# Substitutions in a minibinder directed at a Paenibacillus ester cyclase

The target is an ester cyclase from Paenibacillus, possibly a single domain of the protein. Its binding site combines an exposed strand edge, an aromatic sheet face and neighboring loops and helices.

Target sequence: MSTTRQQQVEAAVKWIEEAWKAGTLSQTGQAFIGQLEEAFTDRQYEVDDVMVQGEKVIARVVITGKHTGIFAGIPATGKTVRITQFHEFTVNDGRIVHRFGWYDTGTMLPQLQTGA

Starting minibinder, 76 residues: SSESVFVYVREDTPENRRRARRAIRELRRMLREHPNISDLARGFVRRSIRLLRRWLRDPDPDGPAVYVAVKYQDAN

In silico complex, binder last:
């Protein structure tokens, strides 16, 4: 791995770790939807795939948690869910200059709405 | 600077229609103002727009909610 590529990956992974520690990785920005920290217990995260192309680092982040509080109007179900995020970082000289984040809501909400 | 688009719609109400239309405008603005994001990222934004537009054309009260969550952040 080149020193430049290694620095890019390290910056992205560090940003994700710091966001997790600060509680901002799981924030929704909408009070009526709820917050992952309040609606889910036993939360863990994983950076389970990282790809580098040029100055871009793309990371797939999976958060798991047990649904124990109200979220998106759905009362606690006790189910464990997987919540996927995609992050794209632009990294110059080891420093993140831009970040784009996308949450995979298409796979998250059905996990809470399906019965058996 | 920091930009976020979060929207959740299920029930077909005037308020949810306004929320969906506003979210589409904000997502389109994000595409115009941030040409530095990748084609992959632009694809995610366009997909989010398509989901909201589909909901506006044919909302399904018994179907899954449409939830869109997109963030963009400059370091400086």

Binder strand 2 pairs with the target backbone along R99, G101 and Y103, while helix 2 covers target F86, F100 and W102. Strand 1 meets the target's T28–Q30 loop. Each step makes substitutions in the running best binder and is compared with it. All structures and outcomes here are model predictions rather than experimental observations.

## 1. I37M and F44W

Combining I37M with F44W is predicted to be severely damaging. Binder I37 is peripheral, whereas F44 nestles among target F86, F100 and W102. Tryptophan may be too large there, but the variant cannot be placed reliably and the cause remains uncertain. The starting design stays.

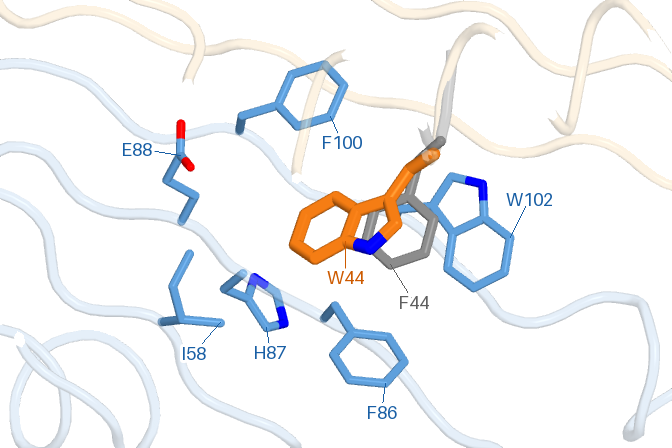
F44W near target F86, F100 and W102, with the old side chain gray, the new one orange and target residues blue. Each close-up shows one of several predicted models, with close polar atoms joined by dashes; the description keeps to bonds found in a majority of the models.

## 2. F6D and A75L

F6D with A75L is predicted to improve binding. Binder D6 trades phenylalanine's broader loop contact for a hydrogen bond to the backbone of target G29. Binder L75 keeps its backbone pairing with target V97 and also reaches I96. Either the polar bond or the added hydrophobic contact could help, and both substitutions are carried forward.

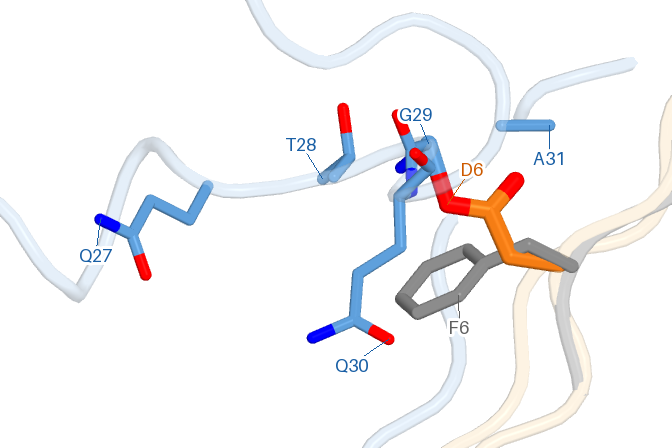
F6D beside target T28, G29 and Q30.

## 3. D6Y and N76Y

The variant carrying D6Y and N76Y is far less likely to bind, by the model, and is dropped. In the running best, D6 hydrogen-bonds to target G29 and N76 rests against target V97. Bulky rings may fit poorly at either place, though no dependable complex emerges to test this.

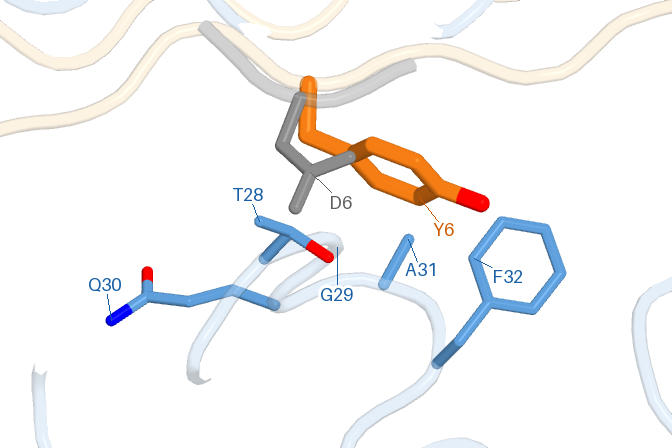
D6Y overlaid on the earlier design's pose, near target G29 and Q30.

## 4. V68L and Y72P

Together, V68L and Y72P greatly underperform in silico and are discarded. Binder V68 only grazes target T105, while Y72 lies against target H98 and F100. The variant's placement is unresolved. Proline removes the ring and constrains the backbone, so it plausibly distorts the pairing strand.

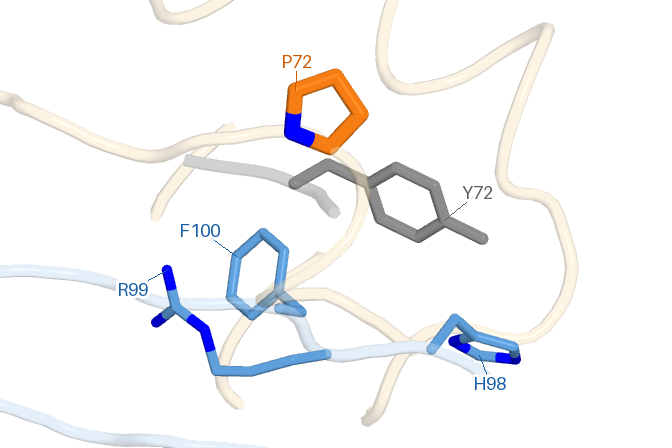
Y72P overlaid on the earlier design's pose, near target H98, R99 and F100.

## 5. F44P and A69F

F44P plus A69F is expected to give a much weaker binder, leaving the running best unchanged. Binder F69 keeps its pairing with target Y103 and adds contact with T28. Binder P44 still meets target W102 but loses F86 and F100. That loss, along with proline's tendency to disrupt helices, probably outweighs any gain.

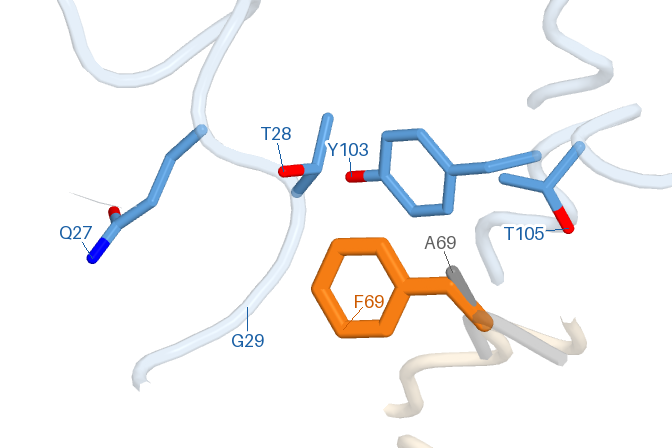
A69F beside target T28 and Y103.

## 6. A65F and Q73K

A65F and Q73K are predicted to impair binding sharply, and neither is kept. Binder F65 gains contact with target A72, I74 and L109, but binder Y8 loses L109. Binder K73 retains backbone pairing with target R99 without glutamine's side-chain hydrogen bond. A positive charge beside arginine, or crowding by the new ring, may be responsible.

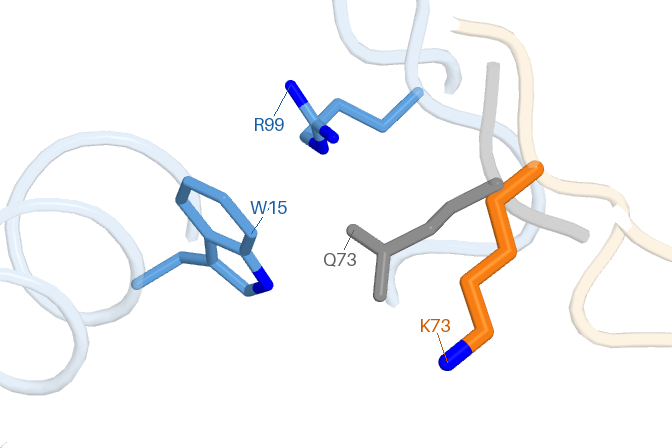
Q73K near target W15 and R99.

## 7. K71W and Q73E

The pair K71W and Q73E is predicted to be tolerated, with no clear gain. Binder W71 removes a like charge near target R99 and lies against it and T28, while binder E73 forms a salt bridge with the same arginine. These favorable-looking contacts do not explain the flat result. The running best stands.

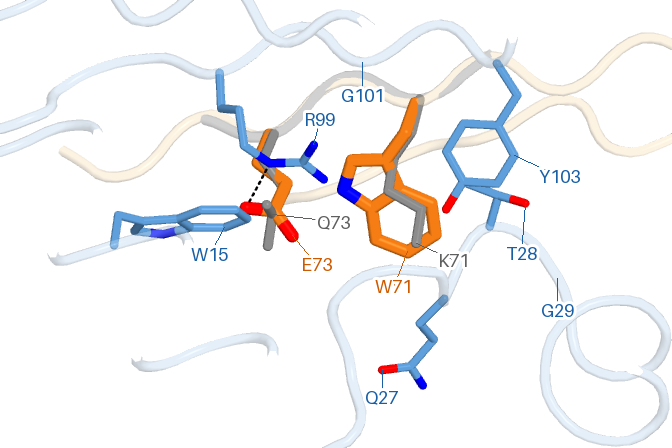
K71W and Q73E near target T28, R99 and G101.

## 8. R19W and S48V

With R19W and S48V, the design underperforms in silico and is set aside. Binder position 19, previously without a steady partner, now touches target F32. Valine cannot reproduce the hydrogen bond from binder S48 to target W102. Binder F44 also loses target F86, and binder Y8 loses target A72 and L109. These losses may outweigh the new packing.

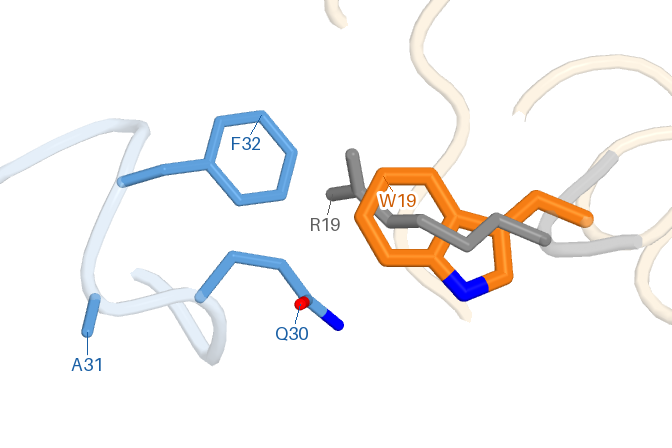
R19W near target Q30, A31 and F32.

## 9. Y67S and K71L

Y67S with K71L leaves predicted binding about the same and is not adopted. Binder S67 hydrogen-bonds to target T105 but gives up tyrosine's contacts with F32, M108 and L109. Binder L71 preserves backbone pairing with target G101 and removes the like charge near R99, which may offset the lost packing.

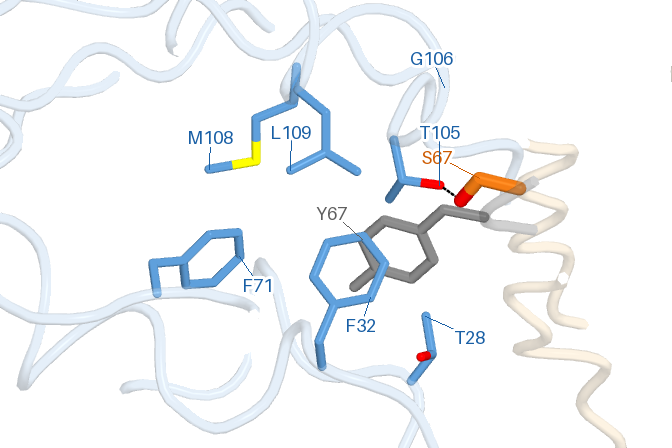
Y67S near target F32, T105, M108 and L109.

## 10. N36D and Y67W

Introducing N36D and Y67W is predicted to be advantageous, and this variant becomes the running best. Binder W67 keeps target T105, M108 and L109, leaves F32, and reaches T28, I33, F71 and Y103. The larger ring appears to suit this mostly hydrophobic patch. Binder D36 adds a hydrogen bond to target H98, so either substitution may contribute.

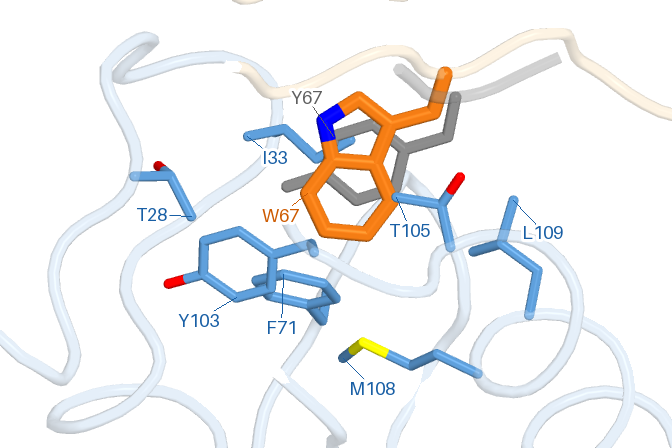
Y67W among target I33, F71, Y103, M108 and L109.

## 11. M30V and A41I

A weaker binder is expected from M30V and A41I, so neither is retained. Binder V30 sits more firmly against target F100, and binder I41 extends from that ring to target E88. Meanwhile, binder Y8 loses its hydrogen bond and packing with target A72. Extra bulk at position 41 may shift how the binder sits.

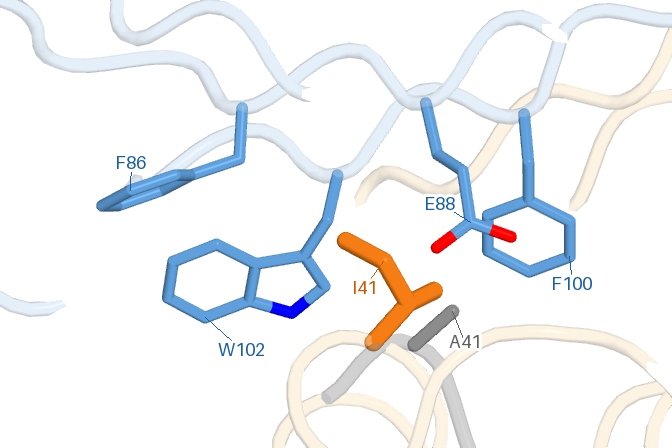
A41I near target E88 and F100.

## 12. A41Y and N76F

By the model, A41Y and N76F make binding less likely, and the running best holds. Binder Y41 spreads across the sheet and hydrogen-bonds to the backbone of target F86 and W102, yet binder V45 and V70 lose target F100. Binder F76 loses backbone pairing with target V97. The new contacts seem to cost more valuable ones.

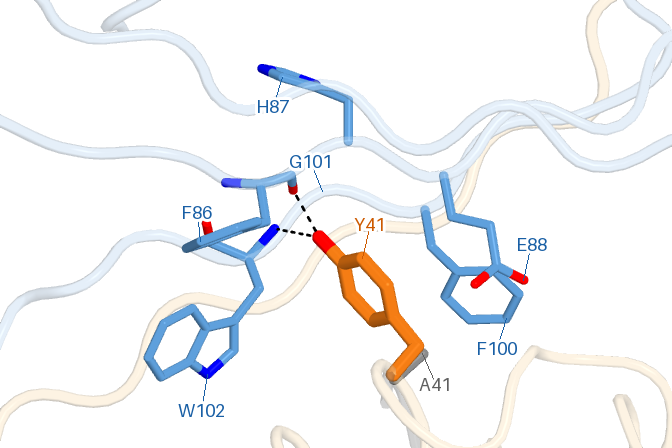
A41Y near target F86, E88, F100 and W102.

## 13. A65G and A69F

The A65G and A69F variant outperforms the running best in silico and replaces it. Binder F69 adds target T28 while staying paired with Y103. Binder G65, like alanine, only brushes target L109, but its flexibility may help neighboring P64 settle against target L109 and Q113. Binder F44 also gains a backbone hydrogen bond to target W102. Neither substitution is isolated, although the result suggests that F44P was the liability in step 5.

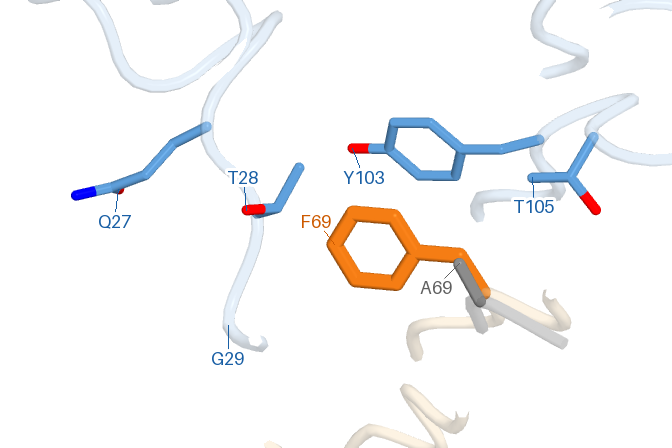
A69F near target T28, G29 and Y103.

## 14. S38F and P64I

S38F combined with P64I is predicted to be highly damaging and is rejected. Binder S38 hydrogen-bonds to target E88 through backbone and side chain, while binder P64 leans on target L109 and Q113. Losing the small hydroxyl side chain or proline's loop constraint could matter, but the model offers no trustworthy bound arrangement.

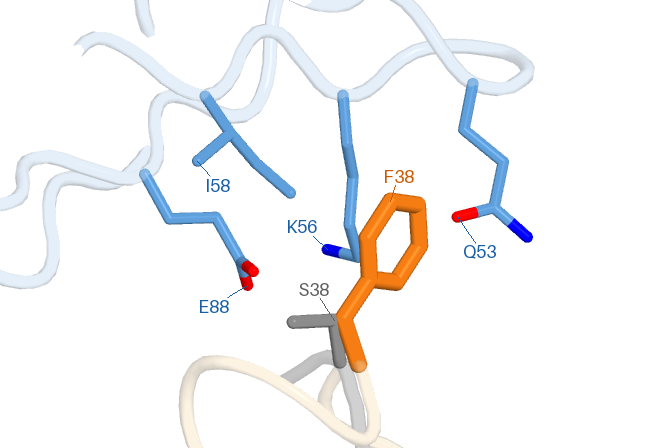
S38F overlaid on the earlier design's pose, near target K56, I58 and E88.

## 15. D6T and Q73H

D6T and Q73H are predicted to impair binding and are not carried forward. Binder T6 keeps the hydrogen bond to target G29 but loses Q30, whereas binder H73 reproduces glutamine's interactions with target R99. Farther away, binder F44 loses target F86, F100 and its hydrogen bond to W102. A looser fit at both loop and sheet may explain the decline.

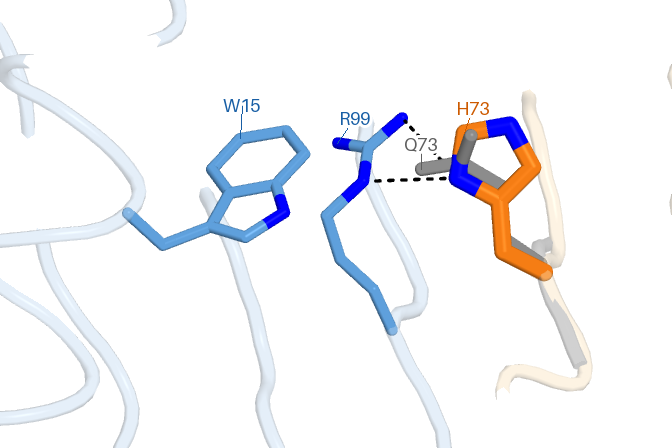
Q73H near target W15 and R99.

## 16. L40R and L75W

In silico, L40R with L75W performs about as well as the running best, which remains in place. Binder R40 largely loses leucine's contact with target I58. Binder W75 keeps target I96 and V97 and extends to H98 and R99. Gains and losses may roughly cancel.

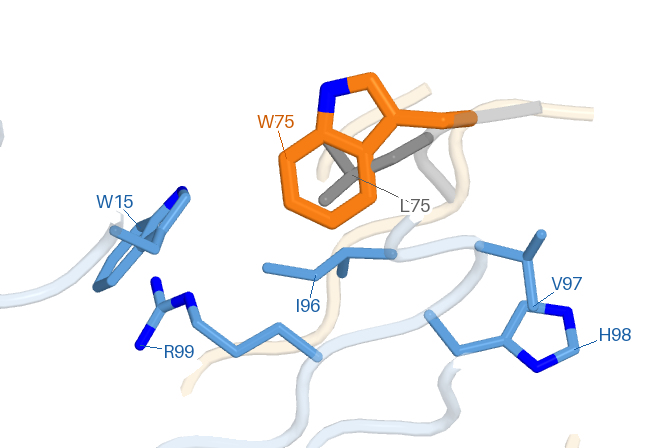
L75W beside target I96, V97, H98 and R99.

## 17. Y8R and D36N

Y8R and D36N yield what is expected to be a weaker binder, and neither is kept. Binder R8 touches target I33 and hydrogen-bonds to the A72 backbone, but lacks tyrosine's packing against F32, A72 and L109. Binder position 36 keeps its backbone hydrogen bond to target K56, making the lost ring the likelier cause.

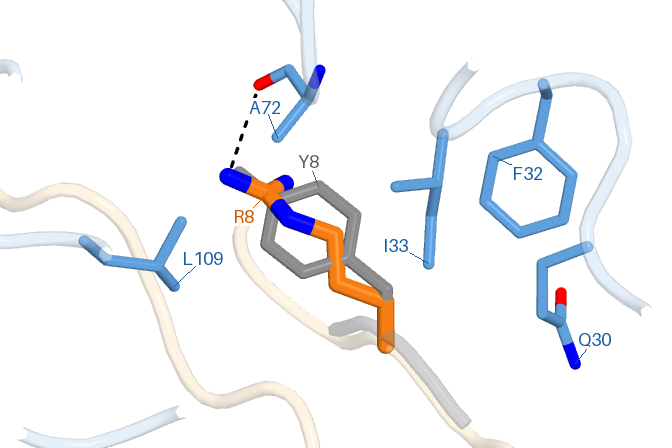
Y8R near target F32, I33, A72 and L109.

## Overall best design and target preferences

The overall best is the step 13 design, carrying F6D, N36D, A65G, Y67W, A69F and A75L. It is expected to be a much stronger binder than the start, and its interface is modelled with confidence.

Final sequence: SSESVDVYVREDTPENRRRARRAIRELRRMLREHPDISDLARGFVRRSIRLLRRWLRDPDPDGPGVWVFVKYQDLN

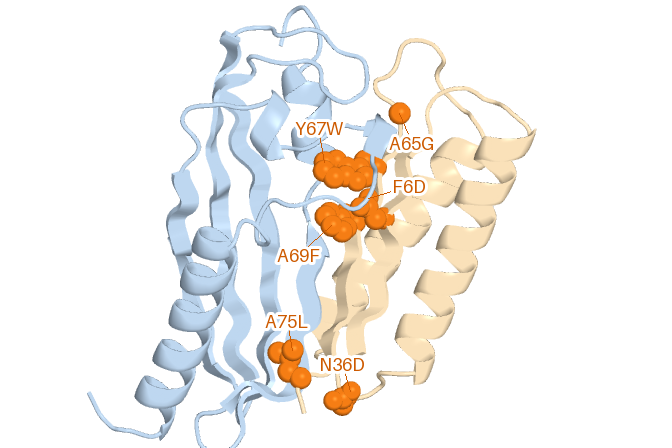
The final complex, with the target pale blue, the binder pale orange and side chains that differ from the start as orange spheres.

The predictions favor a binder whose backbone at positions 69, 71, 73 and 75 pairs with target Y103, G101, R99 and V97. Hydrophobic side chains line this segment: W67 against target I33, F71, M108 and L109, F69 against target T28 and Y103, and leucine or tryptophan at 75 against target I96 and V97. Binder position 71 appears permissive, while 73 suits glutamine or glutamate facing target R99.

Over the sheet, the predictions favor binder F44 among the target's aromatic rings, a small residue at 41, and serines at 38 and 48 that hydrogen-bond to target E88 and W102. Elsewhere they favor aspartate at 6 for the target's G29–Q30 backbone, an aromatic residue at 8, and a compact P64–G65 loop.

Because substitutions came in pairs, these preferences are inferences. On that basis, the predictions argue against proline within helix 2 or strand 2, bulky replacements at binder positions 6, 38, 41 and 65, tryptophan at 44, aromatic residues at 76, and positive charge at 8 or 73. Added contact appears most useful when it leaves the strand pairing and the aromatic packing on the sheet intact.